The target is a bacterial ferredoxin.

Target sequence: MTYVPHIDELACAAHGDCQDIAPDVFRVDDIAVVIGTGPDDLILKAAQACPSAAITVVDSTSGETIYP

Starting binder sequence: PSLREKRRQIEREKRIFREIARFARRKARASKRARVRRLYRRMERRSRRIVRNADKMEPSKALHTMAAMMFTLMMLYREIEDILEND

This is the structural model for those sequences.
Amino acid sequence: MTYVPHIDELACAAHGDCQDIAPDVFRVDDIAVVIGTGPDDLILKAAQACPSAAITVVDSTSGETIYP
Amino acid sequence: PSLREKRRQIEREKRIFREIARFARRKARASKRARVRRLYRRMERRSRRIVRNADKMEPSKALHTMAAMMFTLMMLYREIEDILEND
Repeated sequence: MTYVPHIDELACAAHGDCQDIAPDVFRVDDIAVVIGTGPDDLILKAAQACPSAAITVVDSTSGETIYP
Repeated sequence: PSLREKRRQIEREKRIFREIARFARRKARASKRARVRRLYRRMERRSRRIVRNADKMEPSKALHTMAAMMFTLMMLYREIEDILEND
């Protein structure tokens, strides 16, 4: 796993798509929090599906912002 | 829409969320069931949180976030109504 998600707590609307897509990575109560690791493609998919665009994805090896 | 129009829309949406928060607080205080009270308190917390945060975001992002929050609160309300109807 090289993708690291970061949650923008201001923008998180607690919709829950990230938990549905990557349940080993995200837990949602009042906001989403990162609870673990998972496949890079699921992390990216979760970030892309977030309706308020609250998830940023960074490649841990290069430091590159993958999403947005 | 212009920046001024976006800011006016944000202020309108903040008023709606404040009304939802007050409604949720009243319903939580009146609810006899712990689960229903917890869900109404969650609705109140989320509504007040978006009001606090709206001015901390770029206006387009704020409006997008507020729309997503409204959808989330509608789903929460439907969950509460389903509980009450199926008891």

All structures and binding effects here are model predictions, so experiments might show something different.

Does changing H to Q at position 64 make the starting binder hold the target more tightly or more loosely?

Result: More tightly, by prediction. On the binder's third helix, both histidine and glutamine hydrogen bond to the backbone of target P51 and rest against S52. Binder R49 meanwhile loses its bonds to the backbone of target C12 and D30, so the contacts don't explain the gain. This mutant becomes the template, the best design so far, on which further mutations are made.

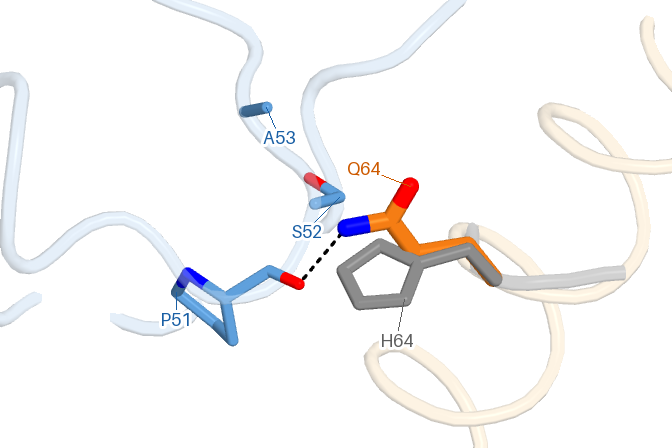
H to Q at position 64 beside target P51, S52 and A53, with the old side chain gray, the new one orange and target residues blue. Here and below, any dashes link polar atoms that lie close in one sampled model; the text follows the consensus of the predictions, so the two can differ.

Do K to L at position 56 and F to L at position 71 make the binder stickier?

Result: No, it is predicted to be about equally sticky. Leucine at 56, on the second helix, leans on target L10 just as lysine does. Leucine at 71, on the third, only grazes target H15, where phenylalanine packs against it. The template stays as it is.

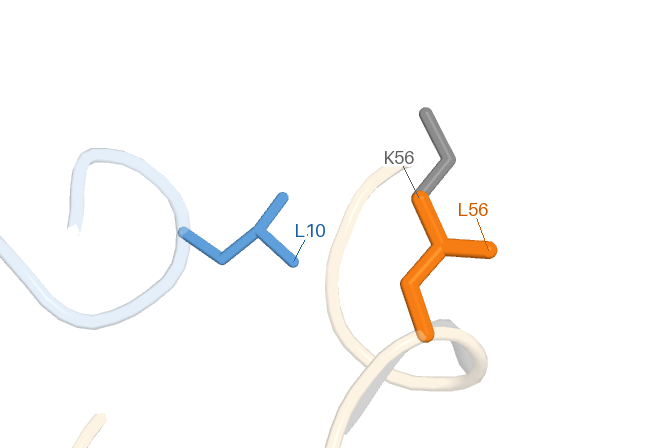
K to L at position 56, next to target L10.

Can a mutant with R to V at position 45 and M to R at position 69 out-bind the template?

Result: No, it is predicted to fall far short. In the template, R45 on the second helix forms a salt bridge with target D30, and M69 on the third lies against target A13. The mutant cannot be placed reliably on the target. Losing the charge pair could be responsible, as could putting a charge into a nonpolar contact.

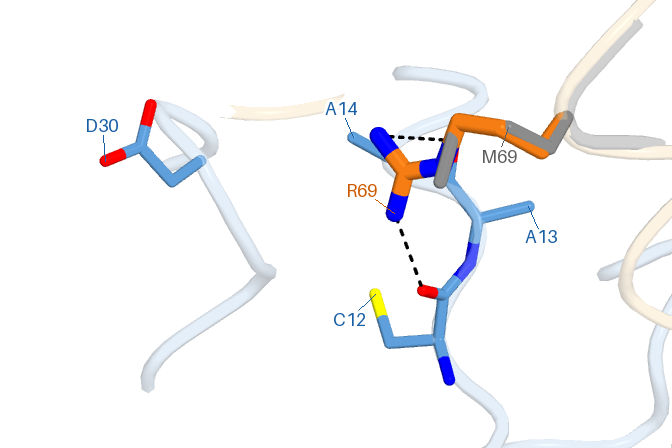
M to R at position 69, with target C12, A13, A14 and D30.

Should we expect F to E at position 71 to boost binding?

Result: Yes, a boost is predicted. Phenylalanine simply rests against target H15, whereas glutamate keeps that packing and adds a hydrogen bond. A carboxylate is a natural partner for a histidine ring's NH, which may account for the gain. E71 joins Q64 in the template.

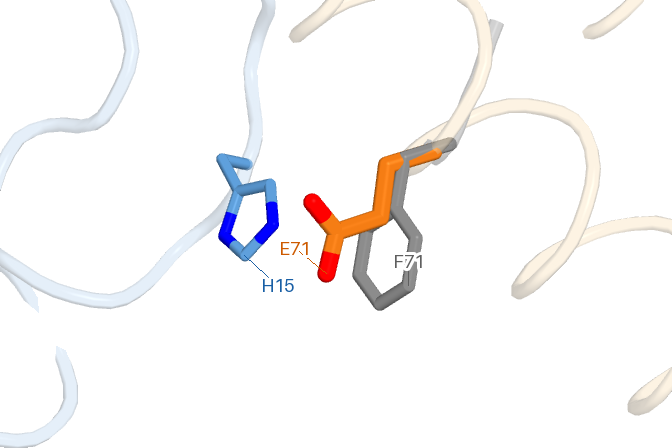
F to E at position 71, beside target H15.

With R to F at position 49 and E to N at position 71, is binding tighter or looser?

Result: Far looser, according to the prediction, with no dependable bound structure. The template's R49, on the second helix, hydrogen bonds to the backbone of target E9 and C12, which a phenyl ring cannot do. Asparagine also removes the negative charge beside target H15. Their shares of the loss can't be separated.

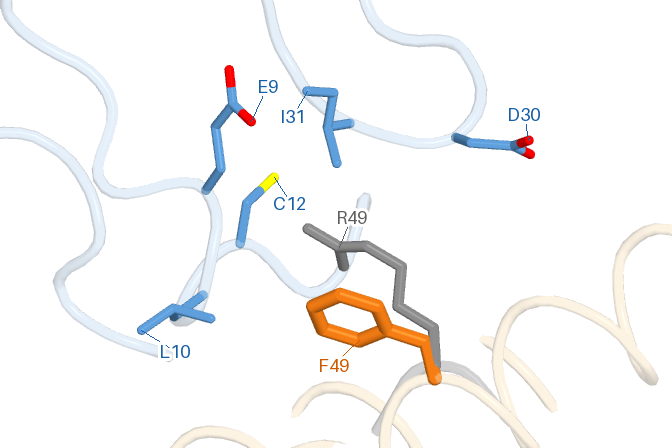
R to F at position 49, overlaid on the template's pose, with target E9, L10, C12, D30 and I31.

Does T to L at position 72 make the binder stickier?

Result: No, it is modelled as much less sticky. Binder T72, on the third helix, hydrogen bonds to the backbone of target A13. Leucine is larger and has no hydroxyl, so it may both break that bond and crowd the target's loop, though the mutant's placement is too uncertain to tell.

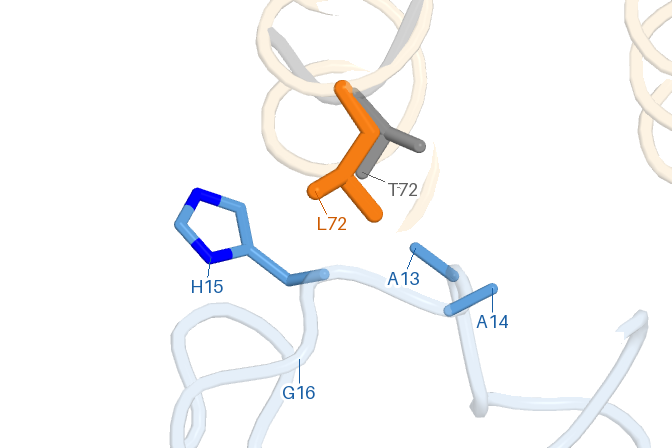
T to L at position 72, overlaid on the template's pose, with target A13, A14, H15 and G16.

Can the mutant with T to K at position 72 out-bind the template?

Result: No, its computed binding falls far short, and no clear docking arrangement emerges. Lysine can donate hydrogen bonds, but its charged amine sits at the end of a long chain. The backbone of target A13 probably needs a donor with threonine's short reach.

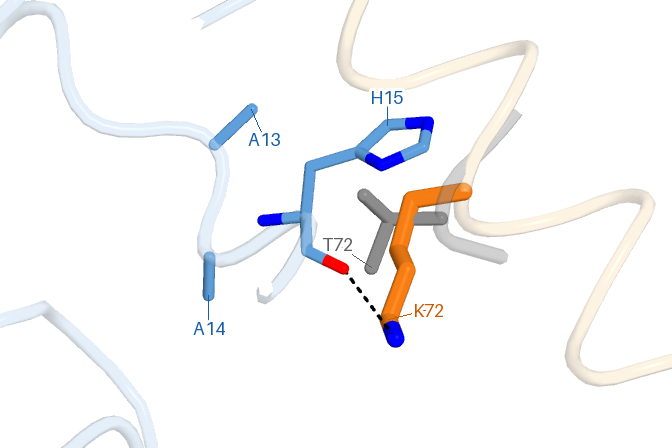
T to K at position 72, near target A13, A14 and H15.

Should we expect a boost from M to L at position 57 together with T to V at position 65?

Result: Yes, stronger binding is expected. In the loop between the binder's second and third helices, M57 touches target L10 and A11, while leucine touches only L10. On the third helix, valine keeps threonine's contacts with target A11 and S52, and binder T72 gains packing against target A14. Trading a hydroxyl for a methyl may suit the nonpolar A11, but neither mutation can be credited alone. Both enter the template.

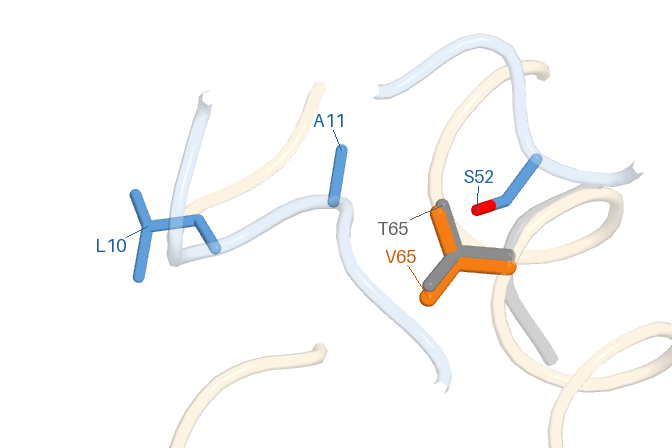
T to V at position 65, with target L10, A11 and S52.

Does M to Y at position 69 tighten or loosen the binder's grip?

Result: The predicted grip loosens. Tyrosine keeps methionine's contact with target A13 and also reaches C12, packing against it and bonding to its backbone. However, binder T72 loses its contact with target A14. Perhaps the rigid ring wins its new contacts at the expense of the neighboring fit.

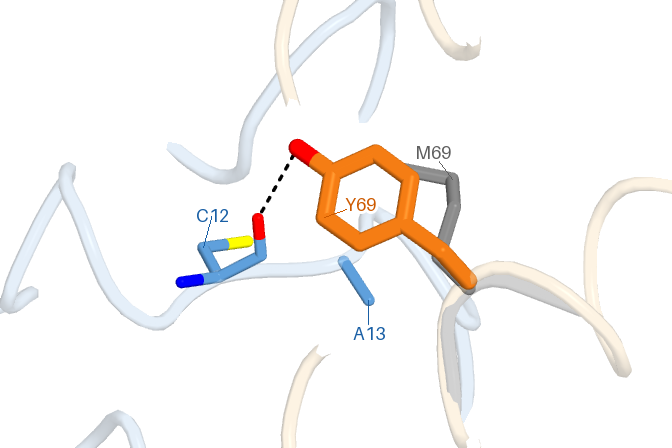
M to Y at position 69, beside target C12 and A13.

Is the binder stickier with M to E at position 69?

Result: No, far less sticky in the model. Glutamate hardly reaches target A13, and binder T72 comes away from A14. Binder R46 shifts its backbone bonding from target D29 to A13 and D30, while binder R42 picks up D29. These rearrangements apparently cannot make up for a charge where methionine provides nonpolar packing.

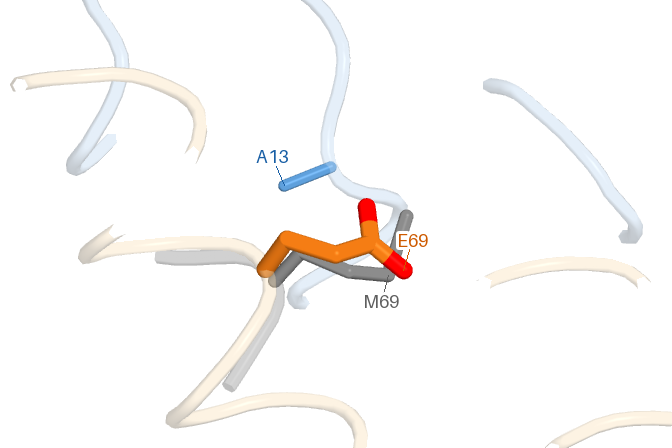
M to E at position 69, beside target A13.

Can N to S at position 53 plus T to F at position 72 beat the template?

Result: No, the pair falls far short in predicted binding and yields no trustworthy pose. The template's N53, on the second helix, sits against target L10, while its T72 engages target A13 and A14. The earlier mutants at 72 make the bulky phenylalanine the likelier cause, although serine may contribute.

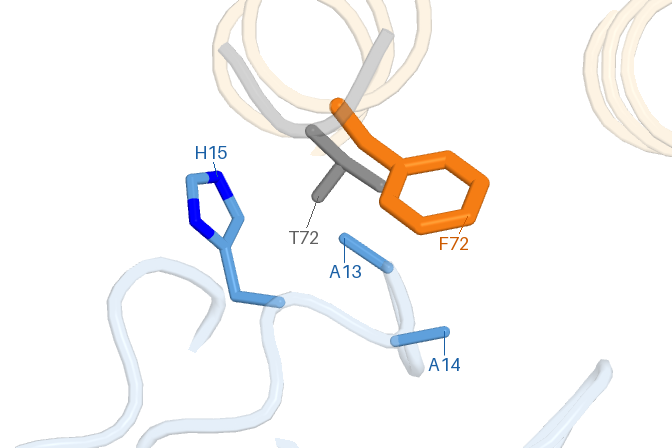
T to F at position 72, with target A13, A14 and H15.

Is E to D at position 71 likely to boost binding?

Result: No, expect essentially no change. Aspartate is one carbon shorter, loses the hydrogen bond to target H15 and only brushes that residue. This suggests that the negative charge matters more than the particular bond glutamate makes. The template keeps E71.

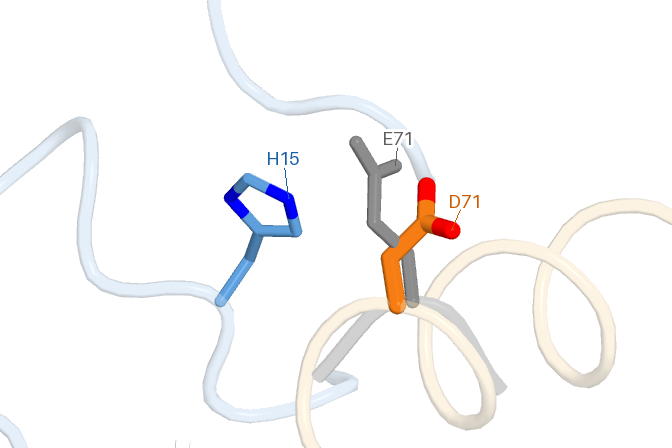
E to D at position 71, near target H15.

Does the mutant with E to R at position 71 bind more tightly or more loosely?

Result: Much more loosely, by prediction. Arginine gives up the contact with target H15 and merely skims P51. Since aspartate loses most of that contact without penalty, the reversed charge or greater length is a more plausible explanation than the missing bond.

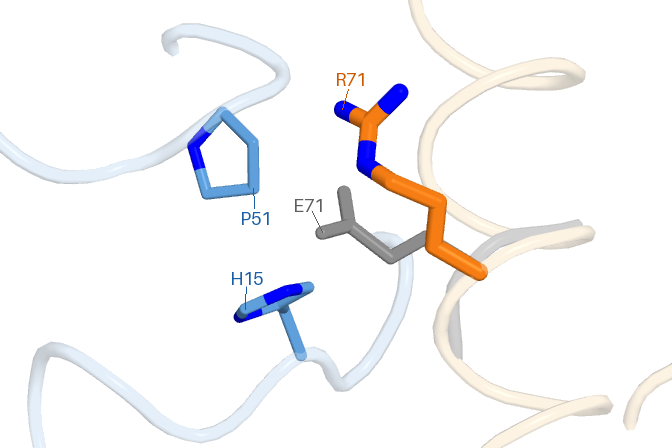
E to R at position 71, with target H15 and P51.

Do Q to L at position 64 and A to L at position 68 add stickiness?

Result: No, computed stickiness is about the same. Leucine at 64 loses the bond to the backbone of target P51 and most of the contact with S52. A helical turn away, leucine at 68 covers those same residues, as alanine does. Elsewhere, binder R46 gains contact with target D30, while binder R49, K61 and V65 lose contacts with target E9, A53 and S52, respectively. Gains and losses may cancel, and neither mutation is kept.

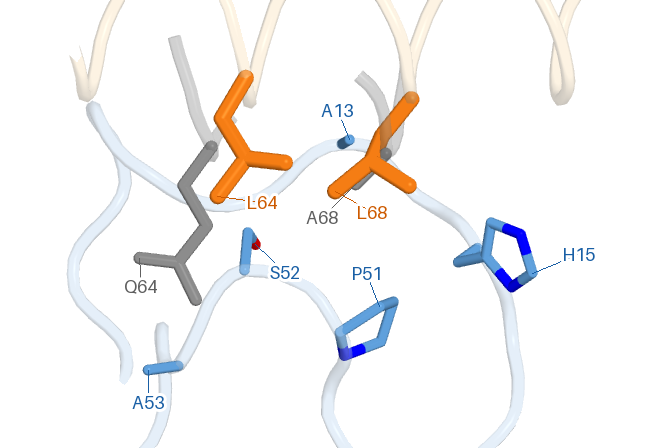
Q to L at position 64 and A to L at position 68, with target A13, H15, P51, S52 and A53.

Can a binder with K to G at position 61 out-bind the template?

Result: No, it is predicted to trail by a wide margin. In the template, K61 on the third helix hydrogen bonds to the backbone of target S52 and A53. Glycine has no side chain to offer and makes no lasting contact. Its flexibility may also weaken the helix.

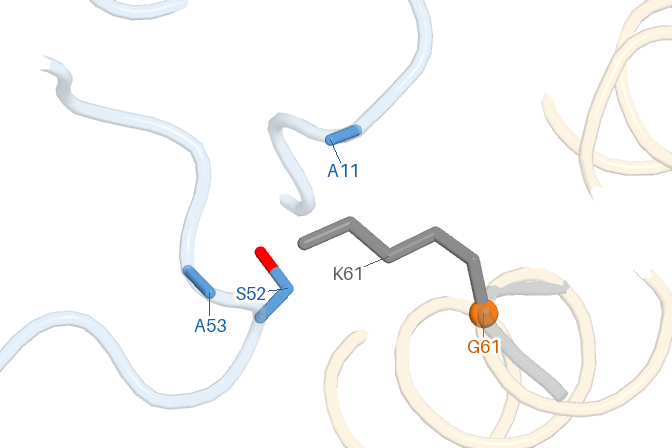
K to G at position 61, near target A11, S52 and A53.

Should we expect L to M at position 57 and T to M at position 72 to strengthen binding?

Result: No, expect a steep decline. Position 57 touches target L10 either way. Methionine at 72 lies against target H15, giving up threonine's bond to A13 and packing on A14, while binder R46 gains a salt bridge with target D30. The loss fits the other mutants at 72, though restoring M57 may play a part.

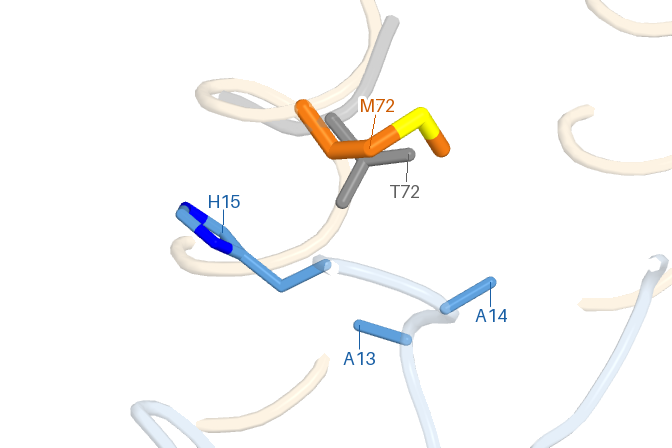
T to M at position 72, with target A13, A14 and H15.

Is binding tighter or looser with K to N at position 61 and T to V at position 72?

Result: Far looser in the model. Asparagine loses lysine's backbone bonds and scarcely meets target A11 and S52. Valine, though close to threonine in shape, cannot replace its bond to target A13 and sits against H15, which binder M75 no longer contacts. Both mutations remove backbone bonds, so either could be costly.

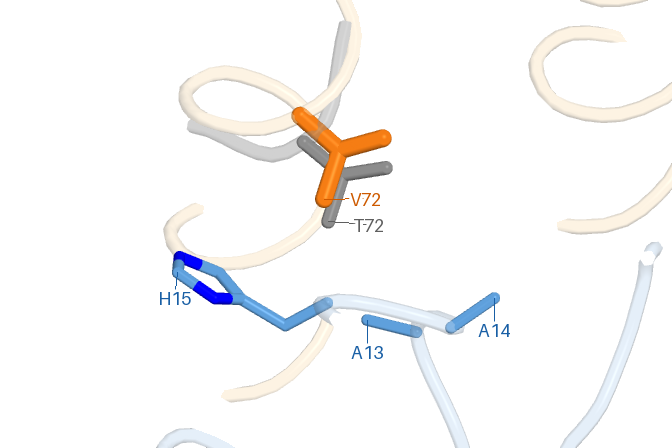
T to V at position 72, beside target A13, A14 and H15.

Do R to L at position 46 and E to D at position 71 make the binder stickier?

Result: Yes, it is predicted to be stickier. On the second helix, R46 touches target A14 and bonds to the backbone of D29. Leucine packs against A14 and D30, while binder R42 takes over the D29 bond and forms a salt bridge with D30. Aspartate at 71 again only brushes target H15. Because that mutation alone makes little difference, leucine probably supplies the gain. Both are kept.

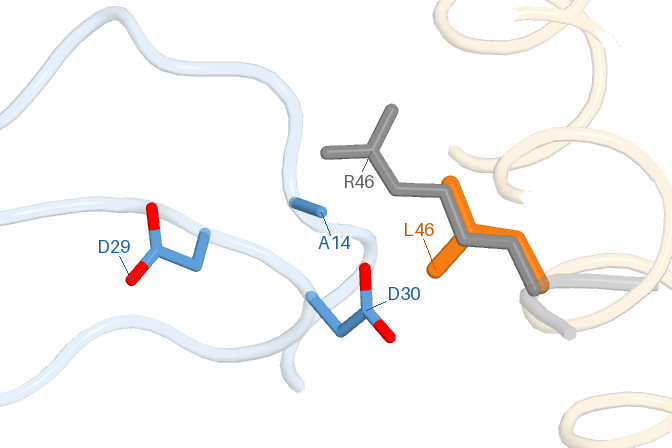
R to L at position 46, with target A14, D29 and D30.

Can the mutant with K to F at position 61 out-bind the template?

Result: No, its predicted binding falls far short. Phenylalanine settles against target A11 but cannot reproduce lysine's bonds to the backbone of S52 and A53. Binder Q64 also loses its packing with target S52, and binder T72 with target A14. A greasy contact seems a poor substitute for this polar anchor, and the template stands.

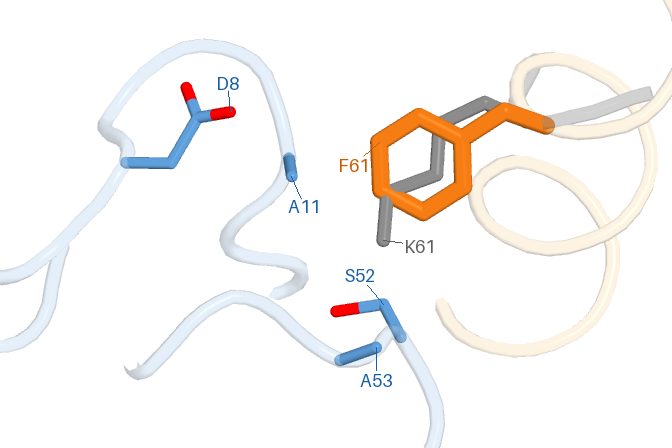
K to F at position 61, with target D8, A11, S52 and A53.

The best design overall carries R to L at position 46, M to L at position 57, H to Q at position 64, T to V at position 65 and F to D at position 71. It is predicted to bind far better than the starting binder, and its interface is modelled with confidence.

Its sequence: PSLREKRRQIEREKRIFREIARFARRKARASKRARVRRLYRRMERLSRRIVRNADKLEPSKALQVMAAMMDTLMMLYREIEDILEND

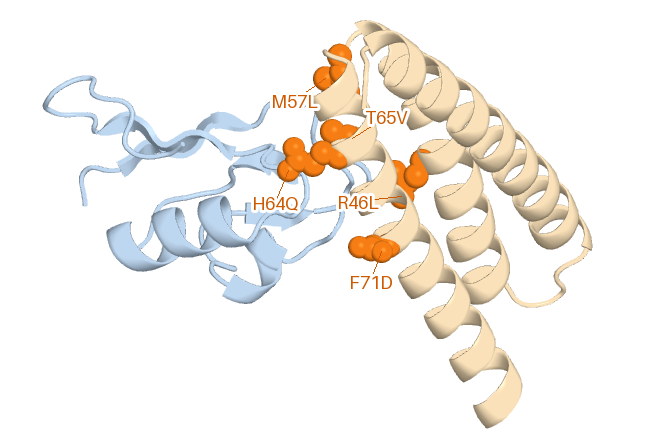
The whole final complex, with the target pale blue, the binder pale orange and side chains that differ from the start as orange spheres.

What does this ferredoxin want from a binder? The predictions favor side chains that hydrogen bond to the exposed backbone of its loops. The clearest cases are binder T72, with a small hydroxyl-bearing side chain for target A13, and binder K61, with a long amine-tipped one for target S52 and A53. Binder R49 similarly serves target E9, C12 and D30, and binder R42 and R45 pair with the acidic D30, although none of these arginines is tested alone. At binder position 64, glutamine is favored over histidine against target P51.

Around these anchors, the predictions favor modest nonpolar side chains: binder L46 against target A14 and D30, binder M69 against target A13, and binder L57 and V65, as a pair, against target L10, A11 and S52. Near target H15, they favor an acidic residue at binder position 71, with glutamate and aspartate doing about equally well.

The changes to avoid, on these predictions, are replacing T72 with something larger or nonpolar, removing the amine of K61, putting a charge or a tyrosine ring at position 69, and placing arginine at position 71.